# Nanobody recognition of a GIY-YIG domain-containing protein

The target is a GIY-YIG domain-containing protein from Pseudomonadota: MTREISPTVYMLASRRNGTLYVGVTSDLIKRLYEHRNGLIEGFTKDYGVKRLVWFEPHDSMDSAILREKRIKKWNRQWKIELIEAGNPDWDDLALGFGFAPLPRD

The starting binder is a nanobody, numbered sequentially along its chain: QLQLVESGGGLVQAGGSLRLSCTASGSTYVMGWFRQGPGKEREFVASIDLIGGFIYYADSVKGRFTISRDNAKNTLYLQMNSLKSEDTAVYYCAAITASPGKPAGFHWGKGTRVTVSS

Predicted structure:
């Protein structure tokens, strides 16, 4: 089954109110698999930043990249407010895509 | 605001079956079921991912529960067969809303109680 390409800006968290990571991808499901299985070296793997707490689909990679760059420059409080507007409990949105629950914090 | 209304909960004997329904007031990106048993944390049960057309189940319910969706009625179903006392829980419908240029939102129903008696 072939997934539709869907440019997406996303945020990962290590836990509720934890360390945040902002990313952009052309394939959210594949990128989530890579993060959750430790296949991407660097910050998110080193600090266990794997919980999908926010995402925003876009019609183009150009739009998604611009949005991602803007959000990366935001202070932490603005990022938290964005997350909590649609996900006040910091639920792991990846579970809606069939990923196994992450180990508890 | 998206509204999710569950129905179909009740009392059933072990080995029995029950069908839960959830009607959404608007379009959703993903729909699924979660449950919370007495003294336990809320846990994932099943979901339908409309982007990839994938259906996902927790290991504890695979082969016994079937999730399905009627897009014309905007309704999600959970067919629960071979019920066990461990399935006793409040079952929550959940949905993710998303559209281009708009952040995803996570939404919960109020829950429907399922009690499985010995």
């Amino acid at each position: 089954m072939t997934r539709e390409i869907s440019p997406t800006v996303y945020m990962l968290a290590s836990r509720r109110n934890g360390t945040l990571y902002v990313g952009v991808t052309s394939d959210l499901i594949k990128r989530l698999y890579e993060h959750r299985n430790g296949l991407i070296e660097g910050f998110t793997k080193d600090y266990g930043v794997k919980r999908l707490v926010w995402f925003e689909p876009h019609d183009s990679m150009d739009s998604a990249i611009l949005r991602e760059k803007r959000i990366k420059k935001w202070n932490r409080q603005w990022k938290i407010e964005l997350i909590e507007a649609g996900n006040p409990d910091w639920d792991d949105l990846a579970l809606g895509f069939g990923f196994a629950p992450l180990p508890r914090d | 605001q998206l509204q999710l209304v569950e129905s179909g909960g009740g009392l059933v004997q072990a080995g029995g079956s029950l069908r839960l329904s959830c009607t959404a007031s608007g379009s959703t990106y993903v729909m699924g079921w979660f449950r919370q048993g007495p003294g336990k944390e809320r846990e994932f049960v099943a979901s339908i991912d409309l982007i990839g057309g994938f259906i996902y189940y927790a290991d504890s319910v695979k082969g016994r529960f079937t999730i399905s969706r009627d897009n014309a009625k905007n309704t999600l179903y959970l067919q629960m067969n071979s019920l066990k006392s461990e399935d006793t829980a409040v079952y929550y419908c959940a949905a993710i809303t998303a559209s281009p240029g708009k952040p995803a939102g996570f939404h919960w129903g109020k829950g429907t109680r399922v009690t499985v008696s010995s």

Every structure and binding outcome here is a computed prediction, and none has been measured.

## The target's N-terminus and the surface around F97

The first candidate changes the binder's F to Y at position 54 and G to N at position 105, and it ranks lower than the starting design. Binder F54 lies against target M1 and R3, whereas the more polar tyrosine only grazes R3. Binder N105 makes fuller contact with target G86 than glycine does, but neither substitution is kept.

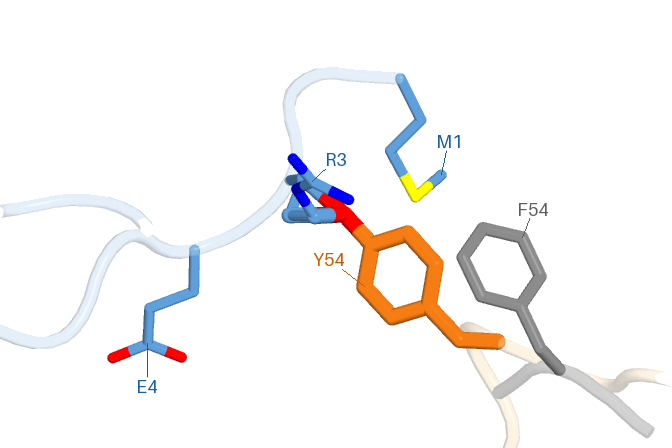
F to Y at position 54, with the old side chain gray, the new one orange, and target M1, R3 and E4 blue. Only one of the repeated predictions is pictured each time, with dashes for its possible hydrogen bonds; a bond that most other predictions lack is treated as absent in the text.

With Y to F at position 29 and G to L at position 52, the modelled interaction gets weaker. Binder F29 keeps the tyrosine's contacts with target F55 and F97, and L52 newly reaches target M1 and R3. Elsewhere, binder F34 parts from target L95, a hydrophobic loss that may outweigh the gain. The starting design remains the current lead.

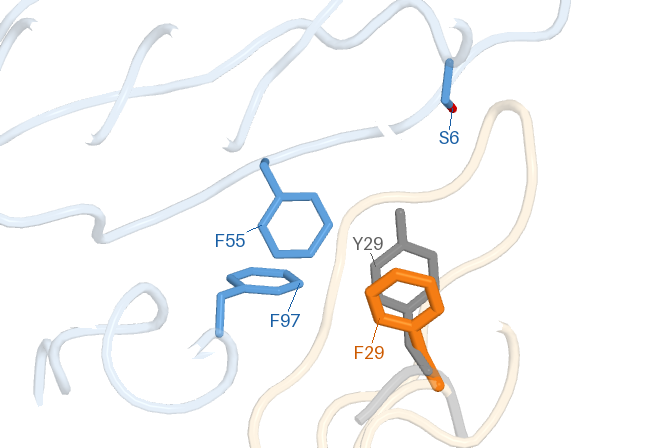
Y to F at position 29, beside target S6, F55 and F97.

A candidate carrying D to I at position 49 and S to G at position 99 is predicted to bind more tightly. Isoleucine replaces a carboxylate beside target F97 and also reaches target I29, plausibly a better match for these nonpolar neighbours. Binder G99 brushes target E56 and P57, and binder Y29 gains contact with P57. Both substitutions pass into the current lead.

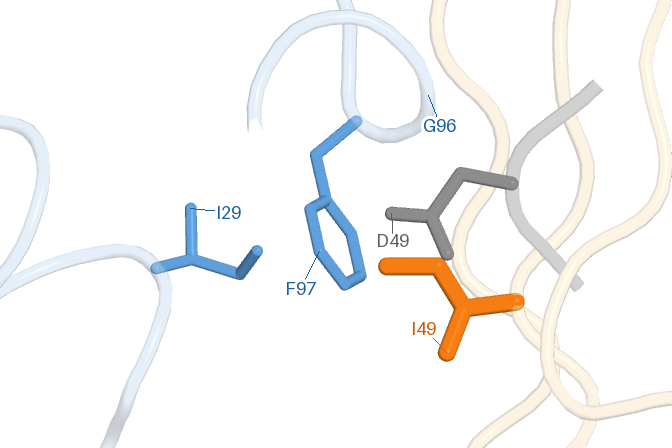
D to I at position 49, beside target I29, G96 and F97.

## The target's W54–P57 strand and its surroundings

Together, L to V at position 50, I to T at position 55 and T to V at position 97 are predicted to boost binding greatly. None of these binder residues touches the target steadily, before or after, so direct contacts do not explain the result. Binder P100 does settle against target E56, suggesting an indirect effect on loop shape. This candidate becomes the current lead.

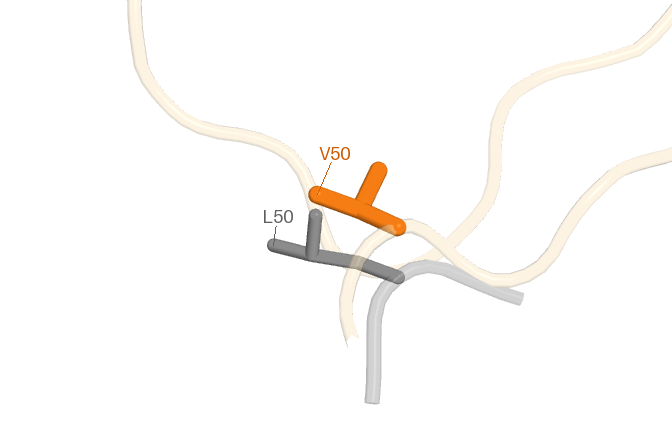
L to V at position 50, with no target residue near enough to draw.

Substituting I to D at position 49, G to S at position 99 and A to P at position 104 makes the modelled interaction much weaker. Binder D49 gives up target F97, S99 has no stable partner, and P100 leaves target E56. Binder P104 adds target F55 and L93 to the alanine's contact with W54, but this wider footprint apparently cannot compensate.

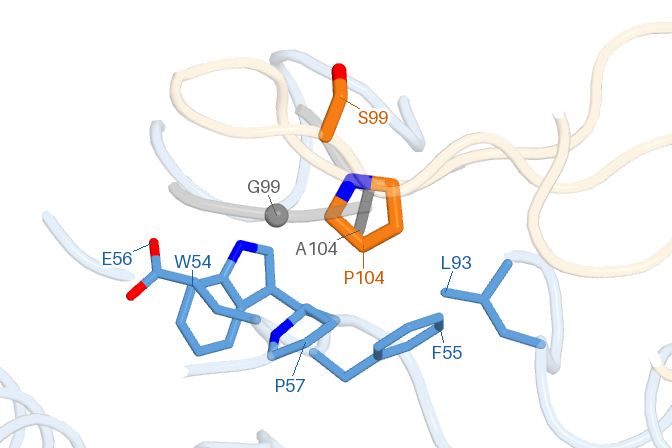
A to P at position 104 and G to S at position 99, with target W54, F55, E56, P57 and L93.

## Between the target's terminal segments and the strand

The next candidate combines V to N at position 30, F to E at position 54 and Y to N at position 56, and ranks far lower. Binder N30 and N56 hydrogen-bond to the backbone of target G96 and G98, respectively. However, position 56 no longer covers target F97, and binder E54 abandons target M1, T2 and E4. The new bonds seem a poor exchange for aromatic packing, perhaps because polar groups must shed water to form them.

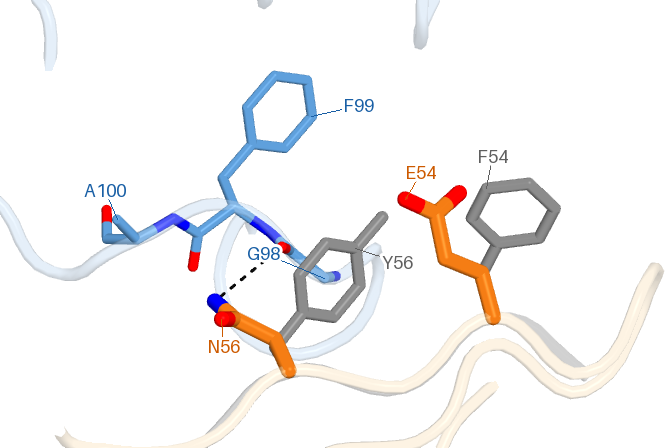
Y to N at position 56 and F to E at position 54 near target G98, F99 and A100, with the old binder overlaid on the new pose.

With F to L at position 54, G to S at position 99 and A to P at position 104, the nanobody is predicted to bind more weakly. Binder L54 moves to target R3 and I5, P104 again spreads over target W54, F55 and L93, and P100 again loses target E56. The penalty is smaller than when D49 accompanies the same two loop substitutions, suggesting that aspartate at 49 costs more here than leucine at 54.

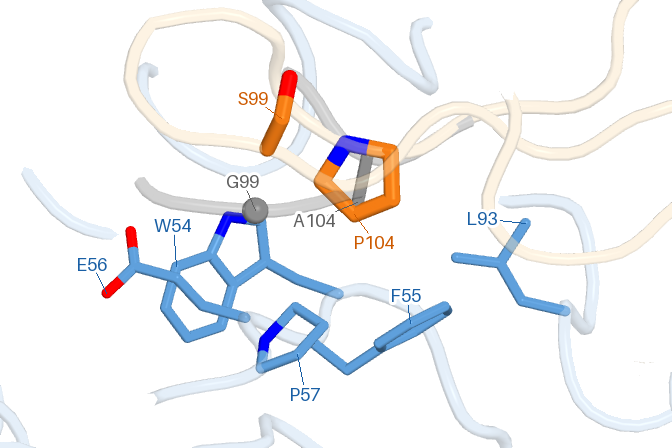
A to P at position 104 and G to S at position 99, alongside target W54 through P57 and L93.

Pairing F to T at position 54 with K to R at position 102 is expected to hurt considerably. Binder T54 trades the ring's packing on the target's N-terminus for hydrogen bonding with target E4, and binder P100 separates from target E56. Position 102 makes no lasting contact with either side chain, although an indirect effect remains possible.

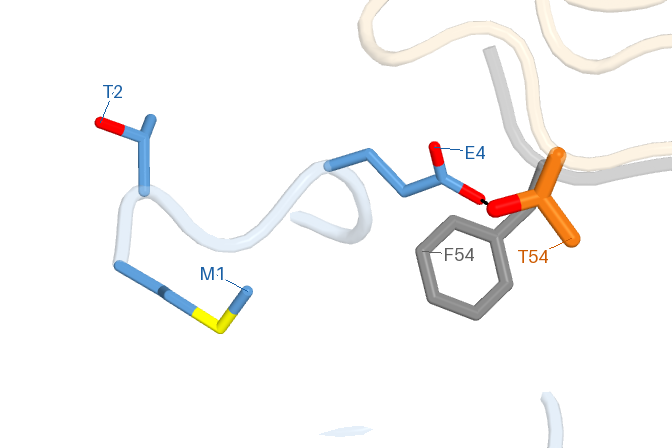
F to T at position 54, beside target M1, T2 and E4.

Changing Y to P at position 29 and A to G at position 98 is predicted to diminish binding sharply. In the current lead, both binder residues rest on target F55 and P57, and Y29 also reaches target F97. The candidate cannot be placed reliably, so its contacts are unknown. Lost nonpolar surface and altered backbone flexibility are both plausible causes.

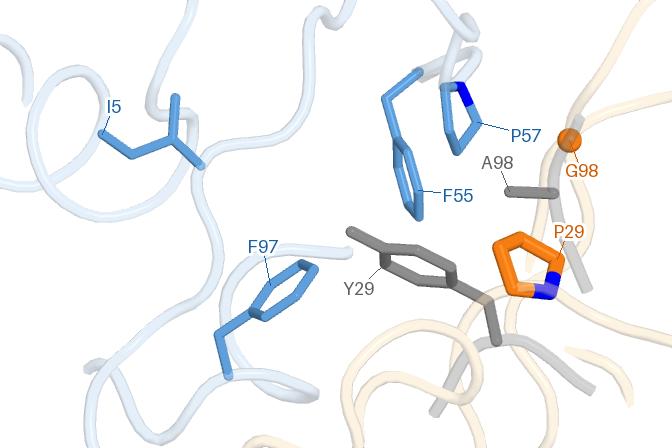
Y to P at position 29 and A to G at position 98, with target I5, F55, P57 and F97.

The combination of I to D at position 49, F to T at position 54 and G to S at position 99 ranks far lower. Binder D49 forms a salt bridge with target R3 in place of the contact with F97, while T54 only skims R3. The nanobody shifts, separating its Y29, P100 and P103 from target P57, E56 and A85, respectively. The ion pair and the new packing elsewhere apparently fail to repay these losses.

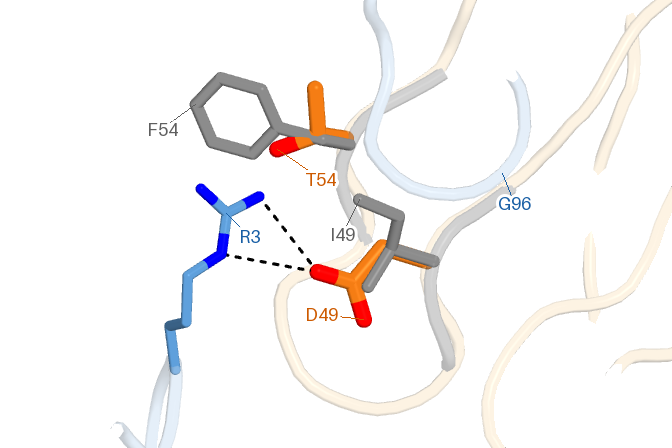
F to T at position 54 and I to D at position 49 near target R3 and G96, with the old binder overlaid on the new pose.

After F to L at position 54 and V to D at position 97, the modelled interaction gets much weaker. Neither new residue holds a target contact. The binder repositions, with its F44 replacing its F34 against target L95 and its P100 leaving target E56. A charge at binder position 97 might disturb the loop, but its effect cannot be separated from the loss of the ring at 54.

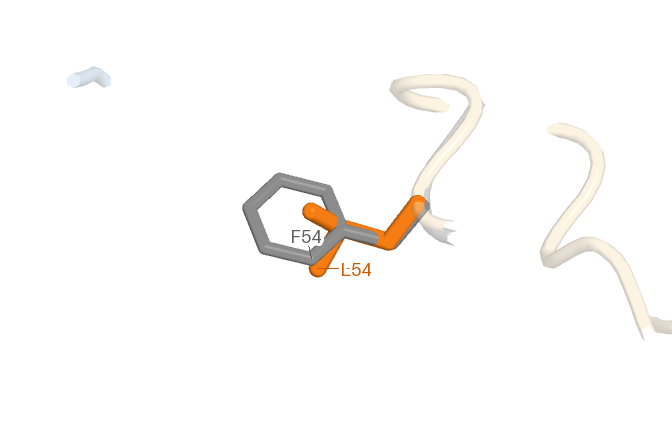
F to L at position 54, with the old binder overlaid on the new pose and no target residue close enough to draw.

A candidate with F to T at position 54 and A to S at position 104 ranks about level with the current lead, which is retained. Binder T54 again hydrogen-bonds to target E4, while S104 exchanges packing on target W54 for a hydrogen bond to the backbone of target F55. A ring at binder position 54 is therefore dispensable in this setting, possibly because these polar contacts compensate.

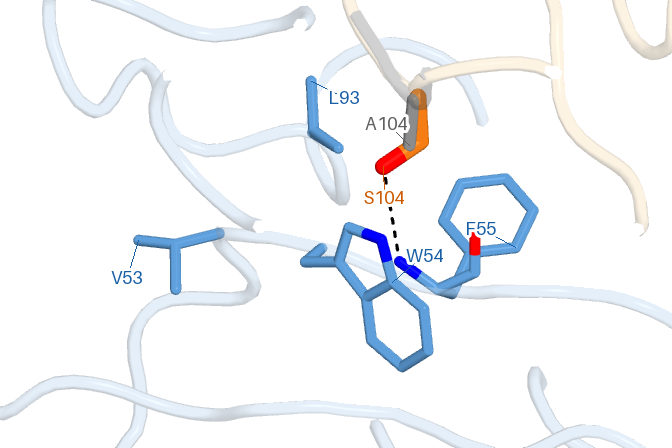
A to S at position 104, beside target V53, W54, F55 and L93.

## The binder's long loop and the residues around position 49

Introducing I to P at position 49 and P to A at position 100 is predicted to diminish binding greatly. Binder P49 loses target F97, and A100 leaves target E56 for a glancing contact with P57. A salt bridge appears between binder R42 and target D91, but binder P103 and F106 lose target A85 and L95, respectively. Because proline constrains the backbone, both adding and removing it may reshape the binding surface.

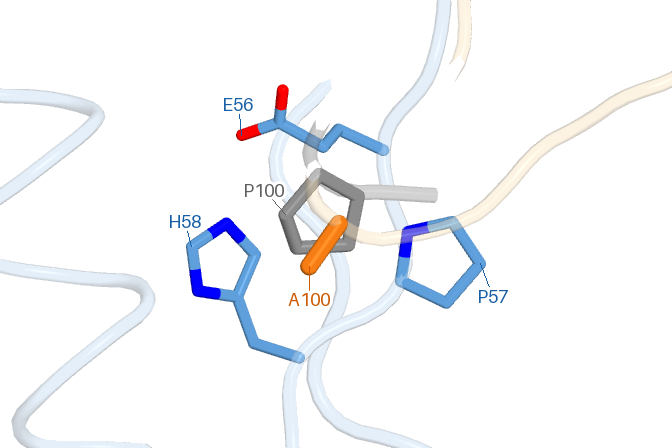
P to A at position 100, beside target E56, P57 and H58.

The candidate bearing S to Q at position 47 and P to H at position 100 is predicted to bind far more weakly. In the current lead, binder S47 hydrogen-bonds to the backbone of target G96, and P100 leans on target E56. Both replacements are larger and may not fit, although no dependable arrangement of the complex emerges to confirm this.

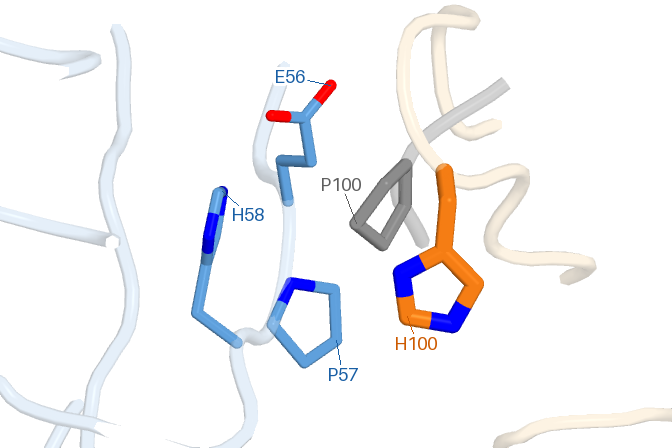
P to H at position 100 near target E56, P57 and H58, with the candidate overlaid on the earlier design's pose.

Exchanging Y to W at position 56 and A to Y at position 104 is expected to hurt severely. Binder Y56 and A104 ordinarily sit against target F97 and W54, respectively. Extra bulk at these occupied sites could crowd the interface, but the candidate's placement is too uncertain to reveal new contacts.

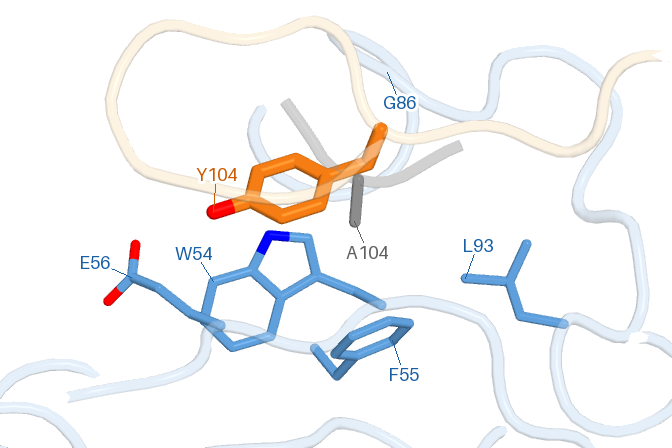
A to Y at position 104, with target W54, F55, E56, G86 and L93.

With I to Y at position 49 and F to N at position 54, the design ranks far lower. Binder Y49 contacts target I29 and F97, but N54 retains only a faint touch on target M1. Binder P100 loses target E56, and A104 slides from target W54 to F55. Covering F97 thus seems insufficient when packing elsewhere loosens.

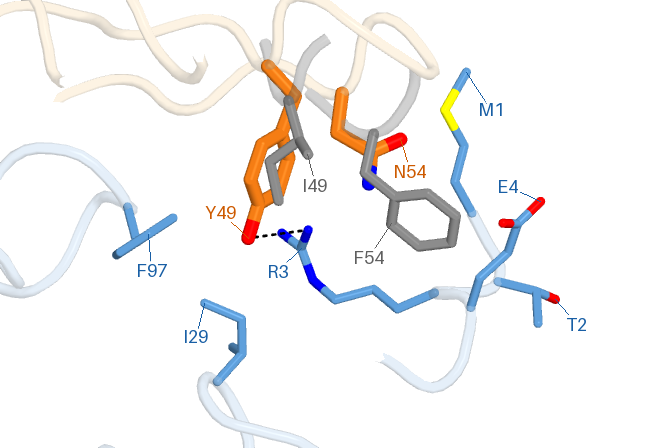
I to Y at position 49 and F to N at position 54, with target M1 through E4, I29 and F97.

Combining I to V at position 51, F to L at position 54 and G to K at position 99 makes the modelled interaction much weaker. Binder V51 and L54 disengage from the target's N-terminus, and K99 merely brushes target P57. As the nanobody moves, its G101 gains a backbone hydrogen bond with P57, but its Y29, P100 and P103 lose target P57, E56 and A85. These dispersed losses probably outweigh the bond.

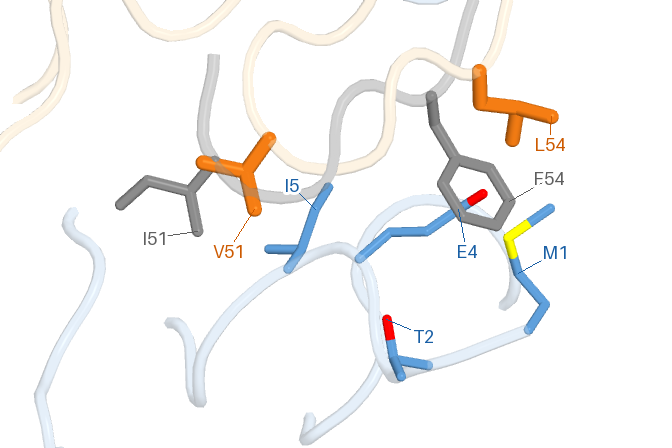
F to L at position 54 and I to V at position 51, with target M1, T2, E4 and I5.

## The target's helical surface from A85 to F97

Substituting P to M at position 103 and F to T at position 106 is predicted to diminish binding steeply. In the current lead, binder P103 meets target A85, and F106 spans target L93, L95 and G96. Threonine is probably too small and polar for that patch, and methionine lacks proline's rigidity. With no trustworthy model of this complex, both explanations are tentative.

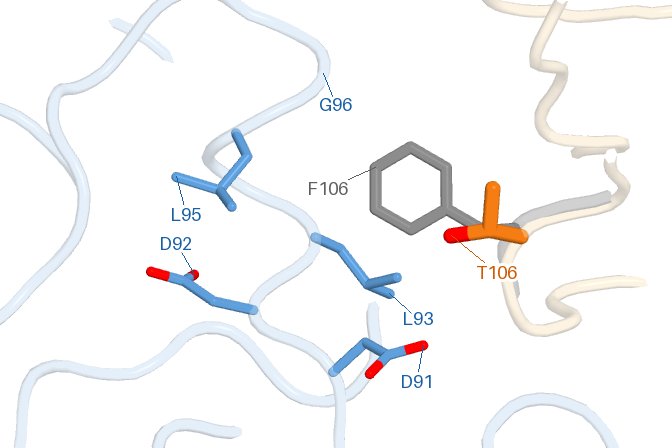
F to T at position 106 near target D91, D92, L93, L95 and G96, with the candidate overlaid on the earlier design's pose.

Changing I to K at position 49 and Y to M at position 56 leaves predicted binding essentially unchanged, and the current lead stays. Binder K49 lies against target I29, perhaps through its hydrocarbon stem. Target F97 keeps a partner in binder M56 and gains binder F44, suggesting that neighbouring side chains can share the task of covering it.

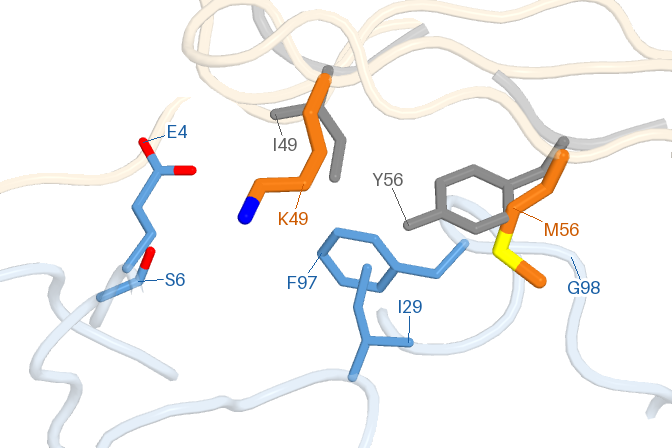
Y to M at position 56 and I to K at position 49, with target E4, S6, I29, F97 and G98.

## The whole interface

The best design ranks far higher than the start and has a confidently predicted interface. It carries D to I at position 49, L to V at position 50, I to T at position 55, T to V at position 97 and S to G at position 99.

Its sequence is: QLQLVESGGGLVQAGGSLRLSCTASGSTYVMGWFRQGPGKEREFVASIIVIGGFTYYADSVKGRFTISRDNAKNTLYLQMNSLKSEDTAVYYCAAIVAGPGKPAGFHWGKGTRVTVSS

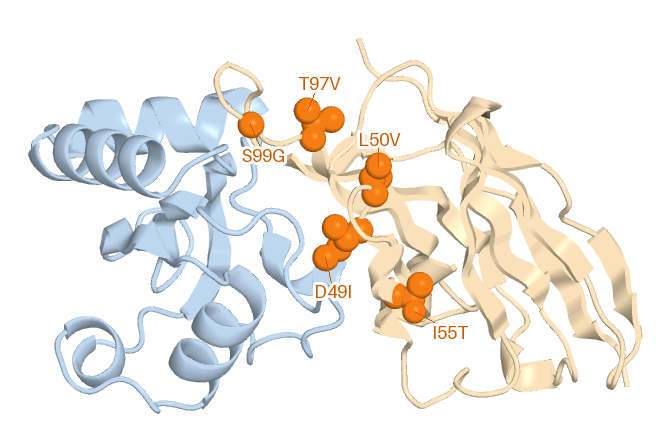
The final complex, with the target pale blue, the binder pale orange and side chains that differ from the start as orange spheres.

The predictions favor a largely nonpolar binding surface. Aromatic Y29 and Y56 and aliphatic V30 and I49 on the binder surround target F97. Binder Y29, I96 and A98 cover target F55, while the rings of binder F106 and F34 serve the target's L93–L95 patch. Small residues appear to suit binder position 47, where serine bonds to the backbone of target G96, and position 104, which takes alanine or, alongside T54, serine. Phenylalanine is the safest choice at binder position 54, facing the target's N-terminus.

The predictions also favor binder V50, T55 and V97 as a group, despite their lack of steady target contacts, and a long loop that keeps G99, P100 and P103. Contact between binder P100 and target E56 arrives with the largest gain and vanishes in many lower-ranking candidates, although it may simply mark a well-seated loop.

The modelled results argue against aspartate at binder position 49 or 97, proline at 29, 49 or 104, bulky residues at 47 or 104, and a small polar residue at 106. Each warning comes from combined substitutions, so individual blame is uncertain. Across these candidates, a new hydrogen bond or salt bridge gained at the expense of nonpolar packing at best leaves predicted binding unchanged.